# Redesigning a nanobody against an MmcQ/YjbR family protein

The target was an MmcQ/YjbR family DNA-binding protein from Agromyces seonyuensis: MTMSAAEQFDLLADLLRADPDLDVDRRDSSLVVGERAFAHLDGTALVVLLPESRAVDLIDRDIAKPAAGDAPDGAHWVSIDDTSDWNELANEAHTFARGRLPGRES

The starting binder was a nanobody, numbered here sequentially along its chain: QVQLVESGGGLVQAGGSLRLSCVVSGSLSSFRIPGWYRQAPGKQRELVAAIDGGGSTFYVDSVKGRFTISKDNAKKTVYLQMNSLKPEDTADYFCNLGRRRNDANEVWGQGTQVTVSS

Every structure below is a prediction, and every verdict on binding was computed from those structures rather than measured.

Step 1. The first substitutions were I33V, F58Y and R99K. In the binder, I33 of CDR1 rested against the target's I59 and K65, F58 of CDR2 lay on the target's A55, V56, I59, P66 and H76, and R99 of CDR3 just grazed its D60 and D62. Together, the mutations were predicted to compromise affinity, and the starting sequence remained the working design. The variant had no reliable docked position. A tyrosine hydroxyl may have been awkward on the largely nonpolar patch under F58, but any of the three changes could have been responsible.

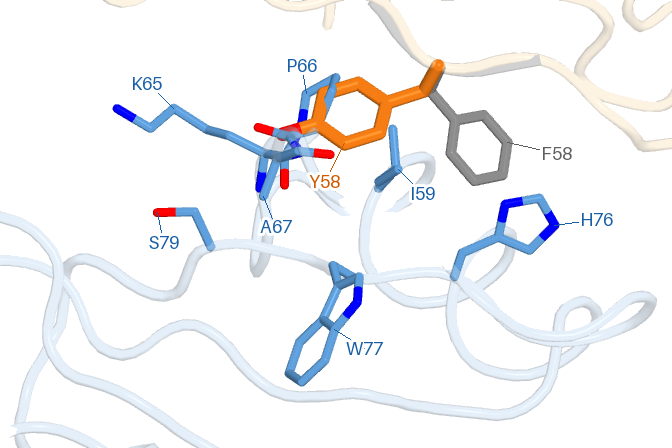
F58Y laid onto the earlier pose near the target's I59, P66 and H76, with the old side chain in gray, the new one in orange and target residues in blue. The close-ups each come from a single predicted structure, whose polar contacts are dashed; only those that persist from model to model count as bonds in the text.

Step 2. Next came F31V in CDR1 and D103G in CDR3, where neither original residue touched the target consistently. Next to the working design, this variant was predicted to bind better, and both substitutions were kept. The new residues stayed clear of the target too, but the binder's Y37 now packed against target D60, and its R101 against target I63. The effect was presumably indirect, perhaps through how the loops settled, and cannot be assigned to either change alone.

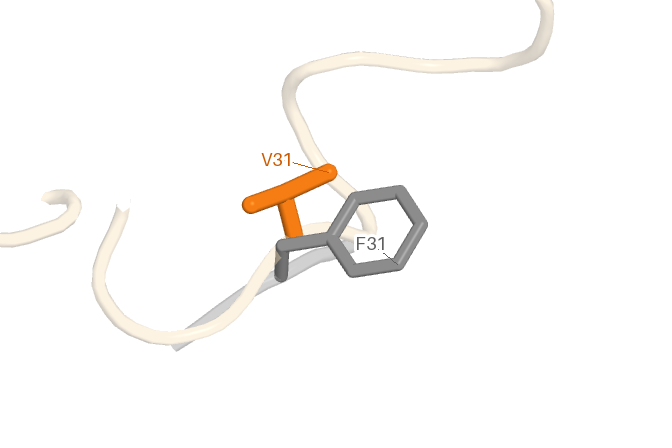
F31V, with no target residue close enough to be drawn.

Step 3. This step combined D52Y, Y59L and R100S. The binder's D52, in CDR2, leaned on target P66, while its Y59 skimmed the target's E52 and H76 and its R100 skimmed R61. With these applied, contact with the target was expected to weaken sharply, so they were dropped. No convincing complex emerged. An aromatic ring can stack well on proline, but tyrosine may have been too large here, and the other two changes cloud that reading.

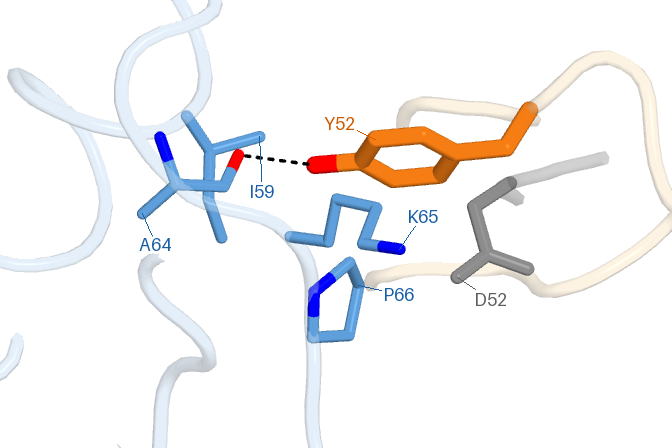
D52Y beside the target's I59, A64, K65 and P66.

Step 4. F58Y was paired with R99V and R100D. The binder's F58 covered the patch around target I59 and P66, and R100 lightly touched target R61. In the working design, R99 now held target D60 through packing, a salt bridge and a hydrogen bond between backbones. Predicted affinity fell steeply, and the working design stood. The variant could not be placed with confidence. Trading two positive charges for a neutral and a negative one beside the target's D60 and D62 may have hurt, as may the added hydroxyl at position 58.

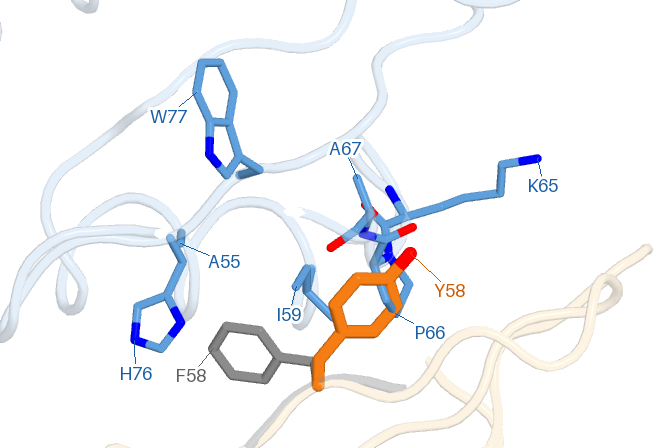
F58Y laid onto the earlier pose, with the target's A55, I59, K65, P66 and H76 nearby.

Step 5. D52K and Y59R put two positive charges into CDR2, replacing the aspartate that sat on target P66 and the tyrosine that brushed target E52 and H76. The pair was predicted to compromise affinity severely and was discarded. The binding geometry became uncertain. A lysine at binder position 52 would lie near the target's K65, so repulsion is plausible, although Y59 may also have been supporting the binder's own structure.

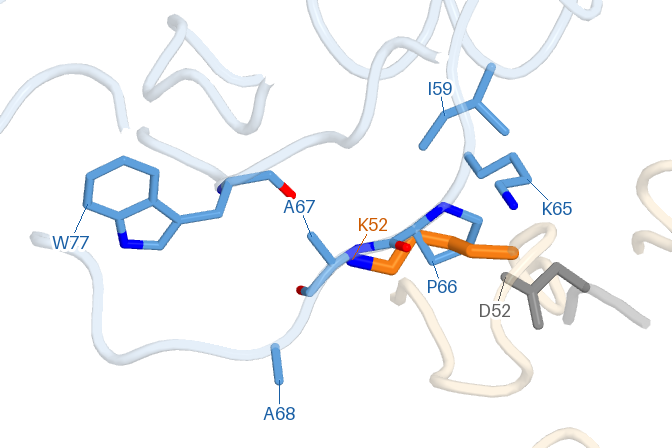
D52K laid onto the earlier pose, near the target's K65, P66 and A67.

Step 6. R32Y, R99Y and R100W exchanged three binder arginines for aromatic residues. R32, in CDR1, had packed on target D62 and formed a salt bridge with it, R99 had done the same with target D60, and R100 had been just within reach of target R61. Compared with the working design, the variant was predicted to bind far worse, and it was set aside. It found no dependable pose. The likely problem was offering bulky, uncharged rings to a stretch of target rich in charged side chains.

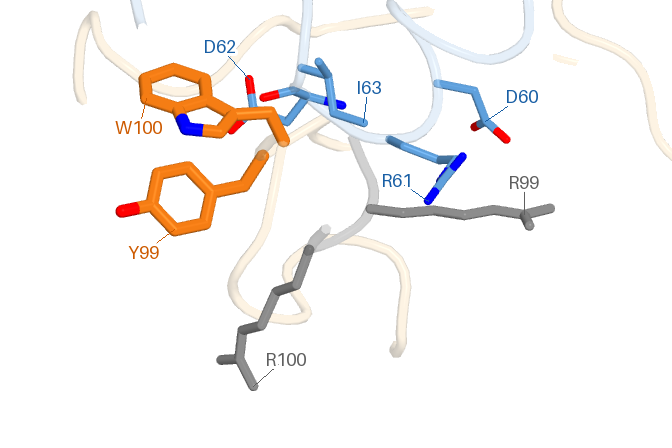
R100W and R99Y laid onto the earlier pose, facing the target's D60, R61, D62 and I63.

Step 7. R32Y was tried with G98R and R99L. The binder's R32 and R99 were the partners of target D62 and D60, and G98 in CDR3 made no lasting contact. Once these were applied, the interaction was expected to weaken greatly, and none was carried forward. The model settled on no clear arrangement. An arginine at 98 apparently could not stand in for the two that were removed, and it may have brought crowding of its own.

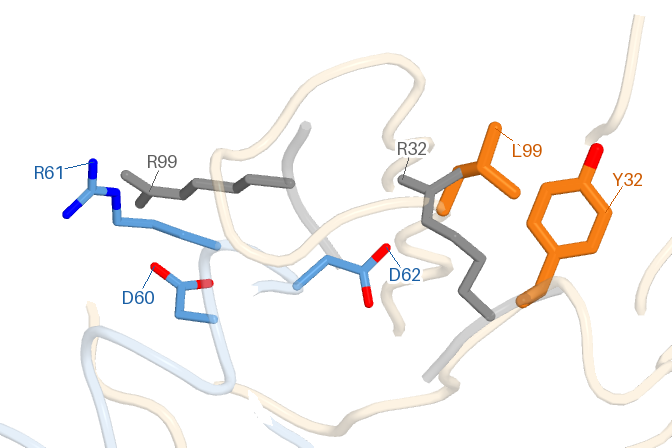
R99L and R32Y laid onto the earlier pose, next to the target's D60, R61 and D62.

Step 8. The single substitution S56I changed a small, polar CDR2 residue that lay against target P66. Predicted affinity rose substantially, and the variant became the working design. The isoleucine kept the contact with P66 and extended it to the target's A67. Proline and alanine present small nonpolar surfaces, which a branched hydrocarbon probably covered better than serine could. The gain came even though the binder's R101 gave up a salt bridge to target D82.

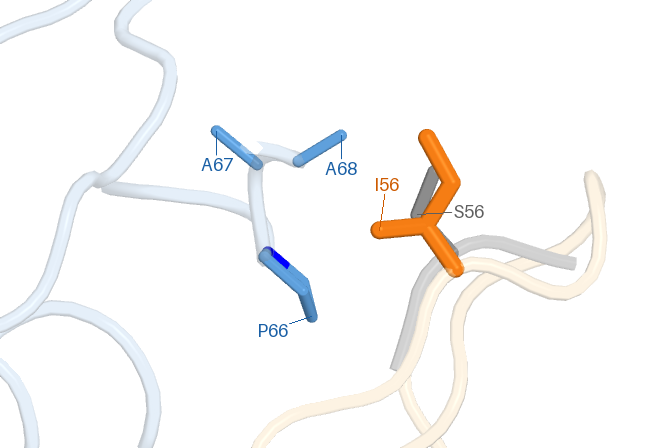
S56I alongside the target's P66, A67 and A68.

Step 9. F58S and G98S placed serines at two binder positions. F58 had spanned the target's A55, V56, I59, P66 and H76, whereas G98 only just reached target D60. The mutations were predicted to cost a great deal of affinity and were not kept. No trustworthy complex was obtained. Serine could hardly fill the space left by a phenyl ring, which makes F58S the natural suspect, but a side chain at 98 may also have disturbed CDR3.

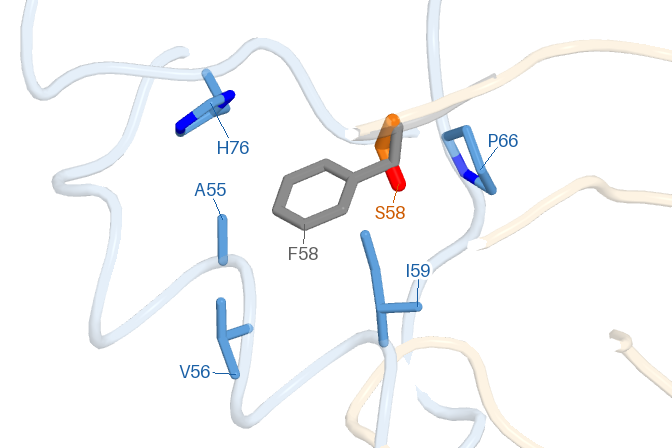
F58S laid onto the earlier pose, over the target's A55, V56, I59, P66 and H76.

Step 10. V31F restored the original CDR1 phenylalanine, and R99L accompanied it. The binder's V31 had no steady partner on the target. R99 packed on target D60, made a salt bridge to it, and shared backbone hydrogen bonds with both D60 and D62. Against the working design, the variant was predicted to bind much less well, and it was dropped. Its placement was unreliable. Leucine cannot pair with a carboxylate, and the reversal at 31 may also have undone part of the gain from step 2.

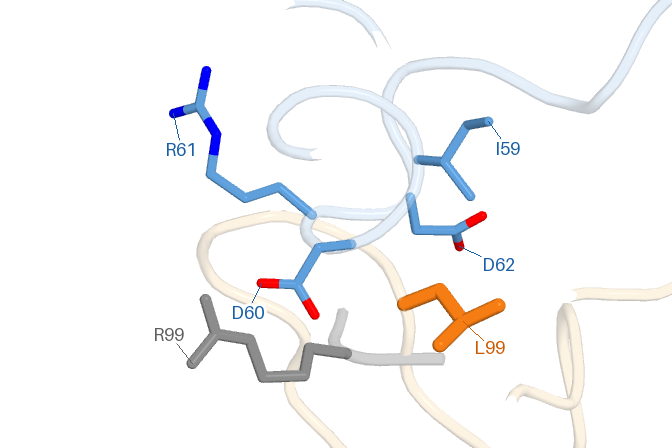
R99L laid onto the earlier pose, beside the target's I59, D60, R61 and D62.

Step 11. I56W enlarged the binder side chain that rested on target P66 and A67. With tryptophan in place, contact was expected to weaken drastically, so isoleucine stayed. The variant lacked a well-defined pose. Taken with step 8, this suggested that nonpolar character was not enough: the site seemed to suit a medium-sized aliphatic group better than either a small polar one or a broad, rigid ring.

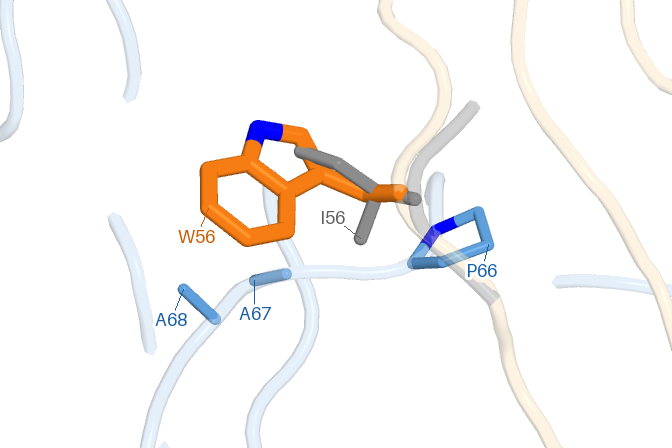
I56W next to the target's P66, A67 and A68.

Step 12. D52E lengthened the binder's acidic residue on target P66 by one methylene. Predicted affinity stayed about level, and the working design kept its aspartate. Glutamate packed on P66 just as aspartate had, with no new partner. The position evidently tolerated a little extra length when the charge was preserved, though this does not prove that the charge was required.

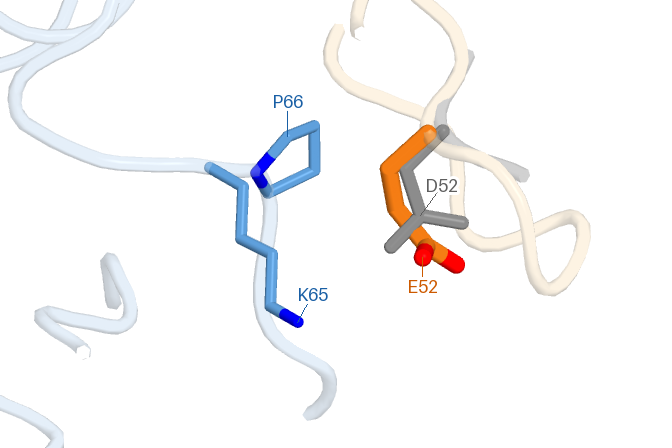
D52E near the target's K65 and P66.

Step 13. I33T altered a CDR1 residue that, in the working design, packed against target K65 and P66. The mutation was predicted to boost affinity and was adopted. Threonine retained the contact with P66 but no longer packed on K65, so the contacts do not explain the improvement. Possibly a smaller, more polar side chain sat more comfortably at this edge of the nonpolar patch.

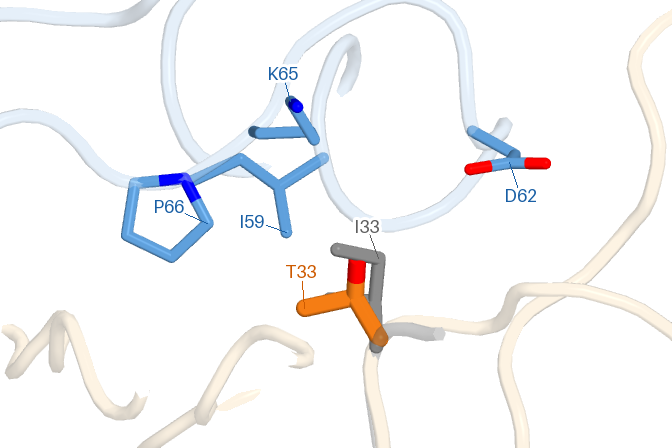
I33T with the target's I59, D62, K65 and P66.

Step 14. G98K introduced a long, positive side chain where the binder's glycine had scarcely touched target D60. Next to the working design, this variant was predicted to bind far worse, and glycine was retained. There was no credible docked structure. Lysine might seem a good match for nearby aspartates, but here it joined a run of arginines at binder positions 99 to 101. In that setting it may have crowded the loop or competed with R99 for D60.

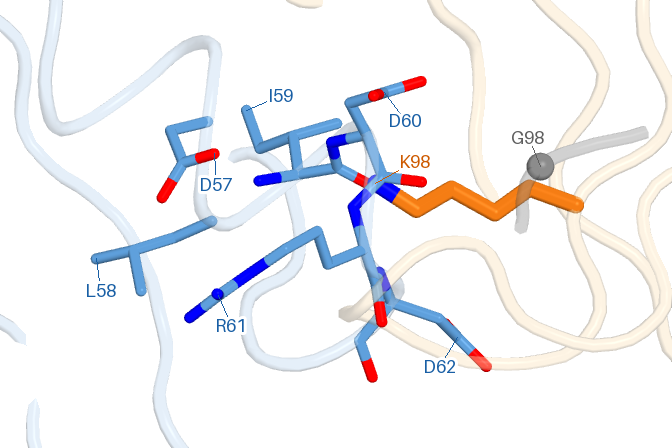
G98K laid onto the earlier pose, near the target's D57, D60, R61 and D62.

Step 15. I56S, F58W and R99Y changed the binder's contacts with three parts of the target: I56 on P66 and A67, F58 on the patch around I59, and R99 on D60. When they were applied, binding was expected to weaken markedly, and the working design was unchanged. The complex could not be modelled with confidence. Returning to serine reversed the favorable change of step 8, so this result says little about the tryptophan or tyrosine individually.

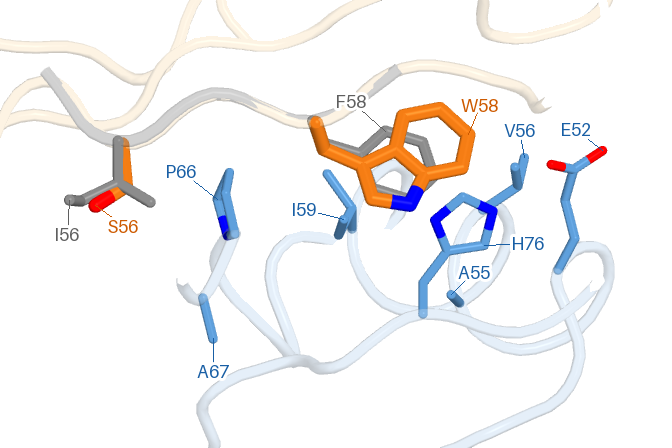
F58W and I56S laid onto the earlier pose, by the target's V56, I59, P66, A67 and H76.

Step 16. R99E reversed the charge of the binder residue that held target D60 by packing, a salt bridge and a backbone hydrogen bond. Predicted affinity went down, and the substitution was not kept. The glutamate made no steady contact with the target, and the binder's R101 also lost a salt bridge to target D85. The likely cause was that D60 had lost its positive partner, with nothing in this variant to replace it.

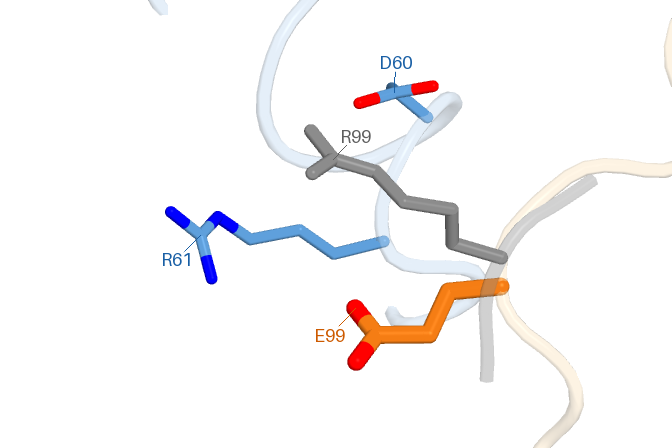
R99E near the target's D60 and R61.

Step 17. P34M, G98K and R99E were made together. The binder's P34, in CDR1, had no regular target contact, G98 grazed target D60, and R99 was bound to that same aspartate. The combination was predicted to boost affinity and became the working design. K98 packed on the target's D60 and D62, while M34 and E99 made no steady contact. The binder's R32 gained a salt bridge to target D81 and packed against target K65, despite their like charges. Meanwhile T33 lost its contact with target P66, and R101 its salt bridge to D85. G98K and R99E had each been unfavorable alone, so their effects depended on context. Perhaps lysine took over beside the aspartates once the neighboring arginine was gone, but P34M was never tested separately and may have been essential.

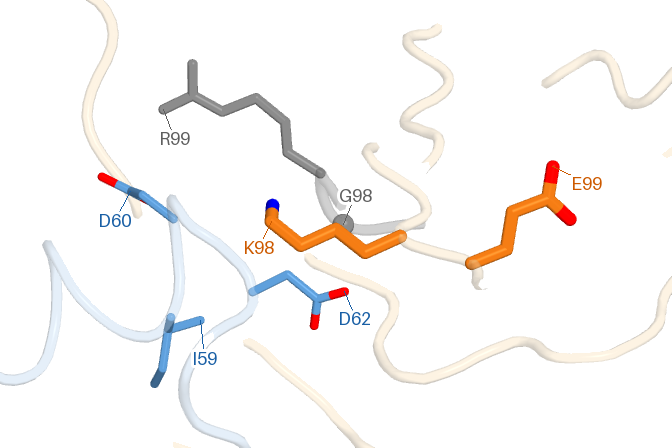
R99E and G98K, with the old binder laid onto the new pose, beside the target's I59, D60 and D62.

The design from step 17 was the best overall, carrying F31V, I33T, P34M, S56I, G98K, R99E and D103G. It had a confidently modelled interface and was predicted to bind far better than the starting nanobody.

Its sequence was: QVQLVESGGGLVQAGGSLRLSCVVSGSLSSVRTMGWYRQAPGKQRELVAAIDGGGITFYVDSVKGRFTISKDNAKKTVYLQMNSLKPEDTADYFCNLKERRNGANEVWGQGTQVTVSS

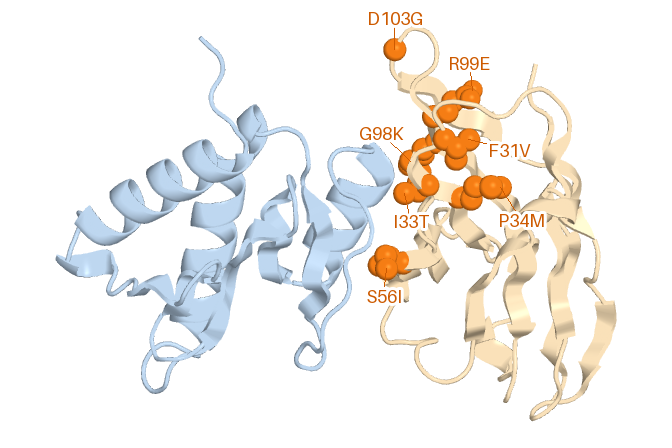
The final complex, with the target in pale blue, the binder in pale orange and the side chains that differ from the start as orange spheres.

For this target, the predictions favored well-fitted nonpolar side chains over the patch formed by A55, V56, I59, P66 and A67. On the binder, that meant phenylalanine at 58, leucine at 47 and isoleucine at 56, the position with the clearest single gain. Every variant that replaced F58 fared worse, although each also carried other changes. At the edge of the patch, binder position 33 did better with threonine, which ended up against target K65, and position 52 accepted either acidic residue.

They also favored positive side chains facing the target's acidic residues. In the final model, the binder's R32 formed salt bridges with D62 and D81, R100 paired with D62 and hydrogen-bonded to its backbone, and K98 lay against D60 and D62. The framework contributed as well, though these positions were never varied: Y37 hydrogen-bonded to target D60, V60 packed on target E52, and D61 made hydrogen bonds with target E52, G74 and H76.

The predictions argued against tryptophan at binder position 56 and, less directly, against tyrosine or lysine at 52 and aromatic replacements for the interface arginines. They also discouraged adding lysine at 98, or reversing the charge at 99, in isolation. Those two changes were favored only as a set with M34, so the position of a positive charge and its neighbors appeared to matter more than simply adding one.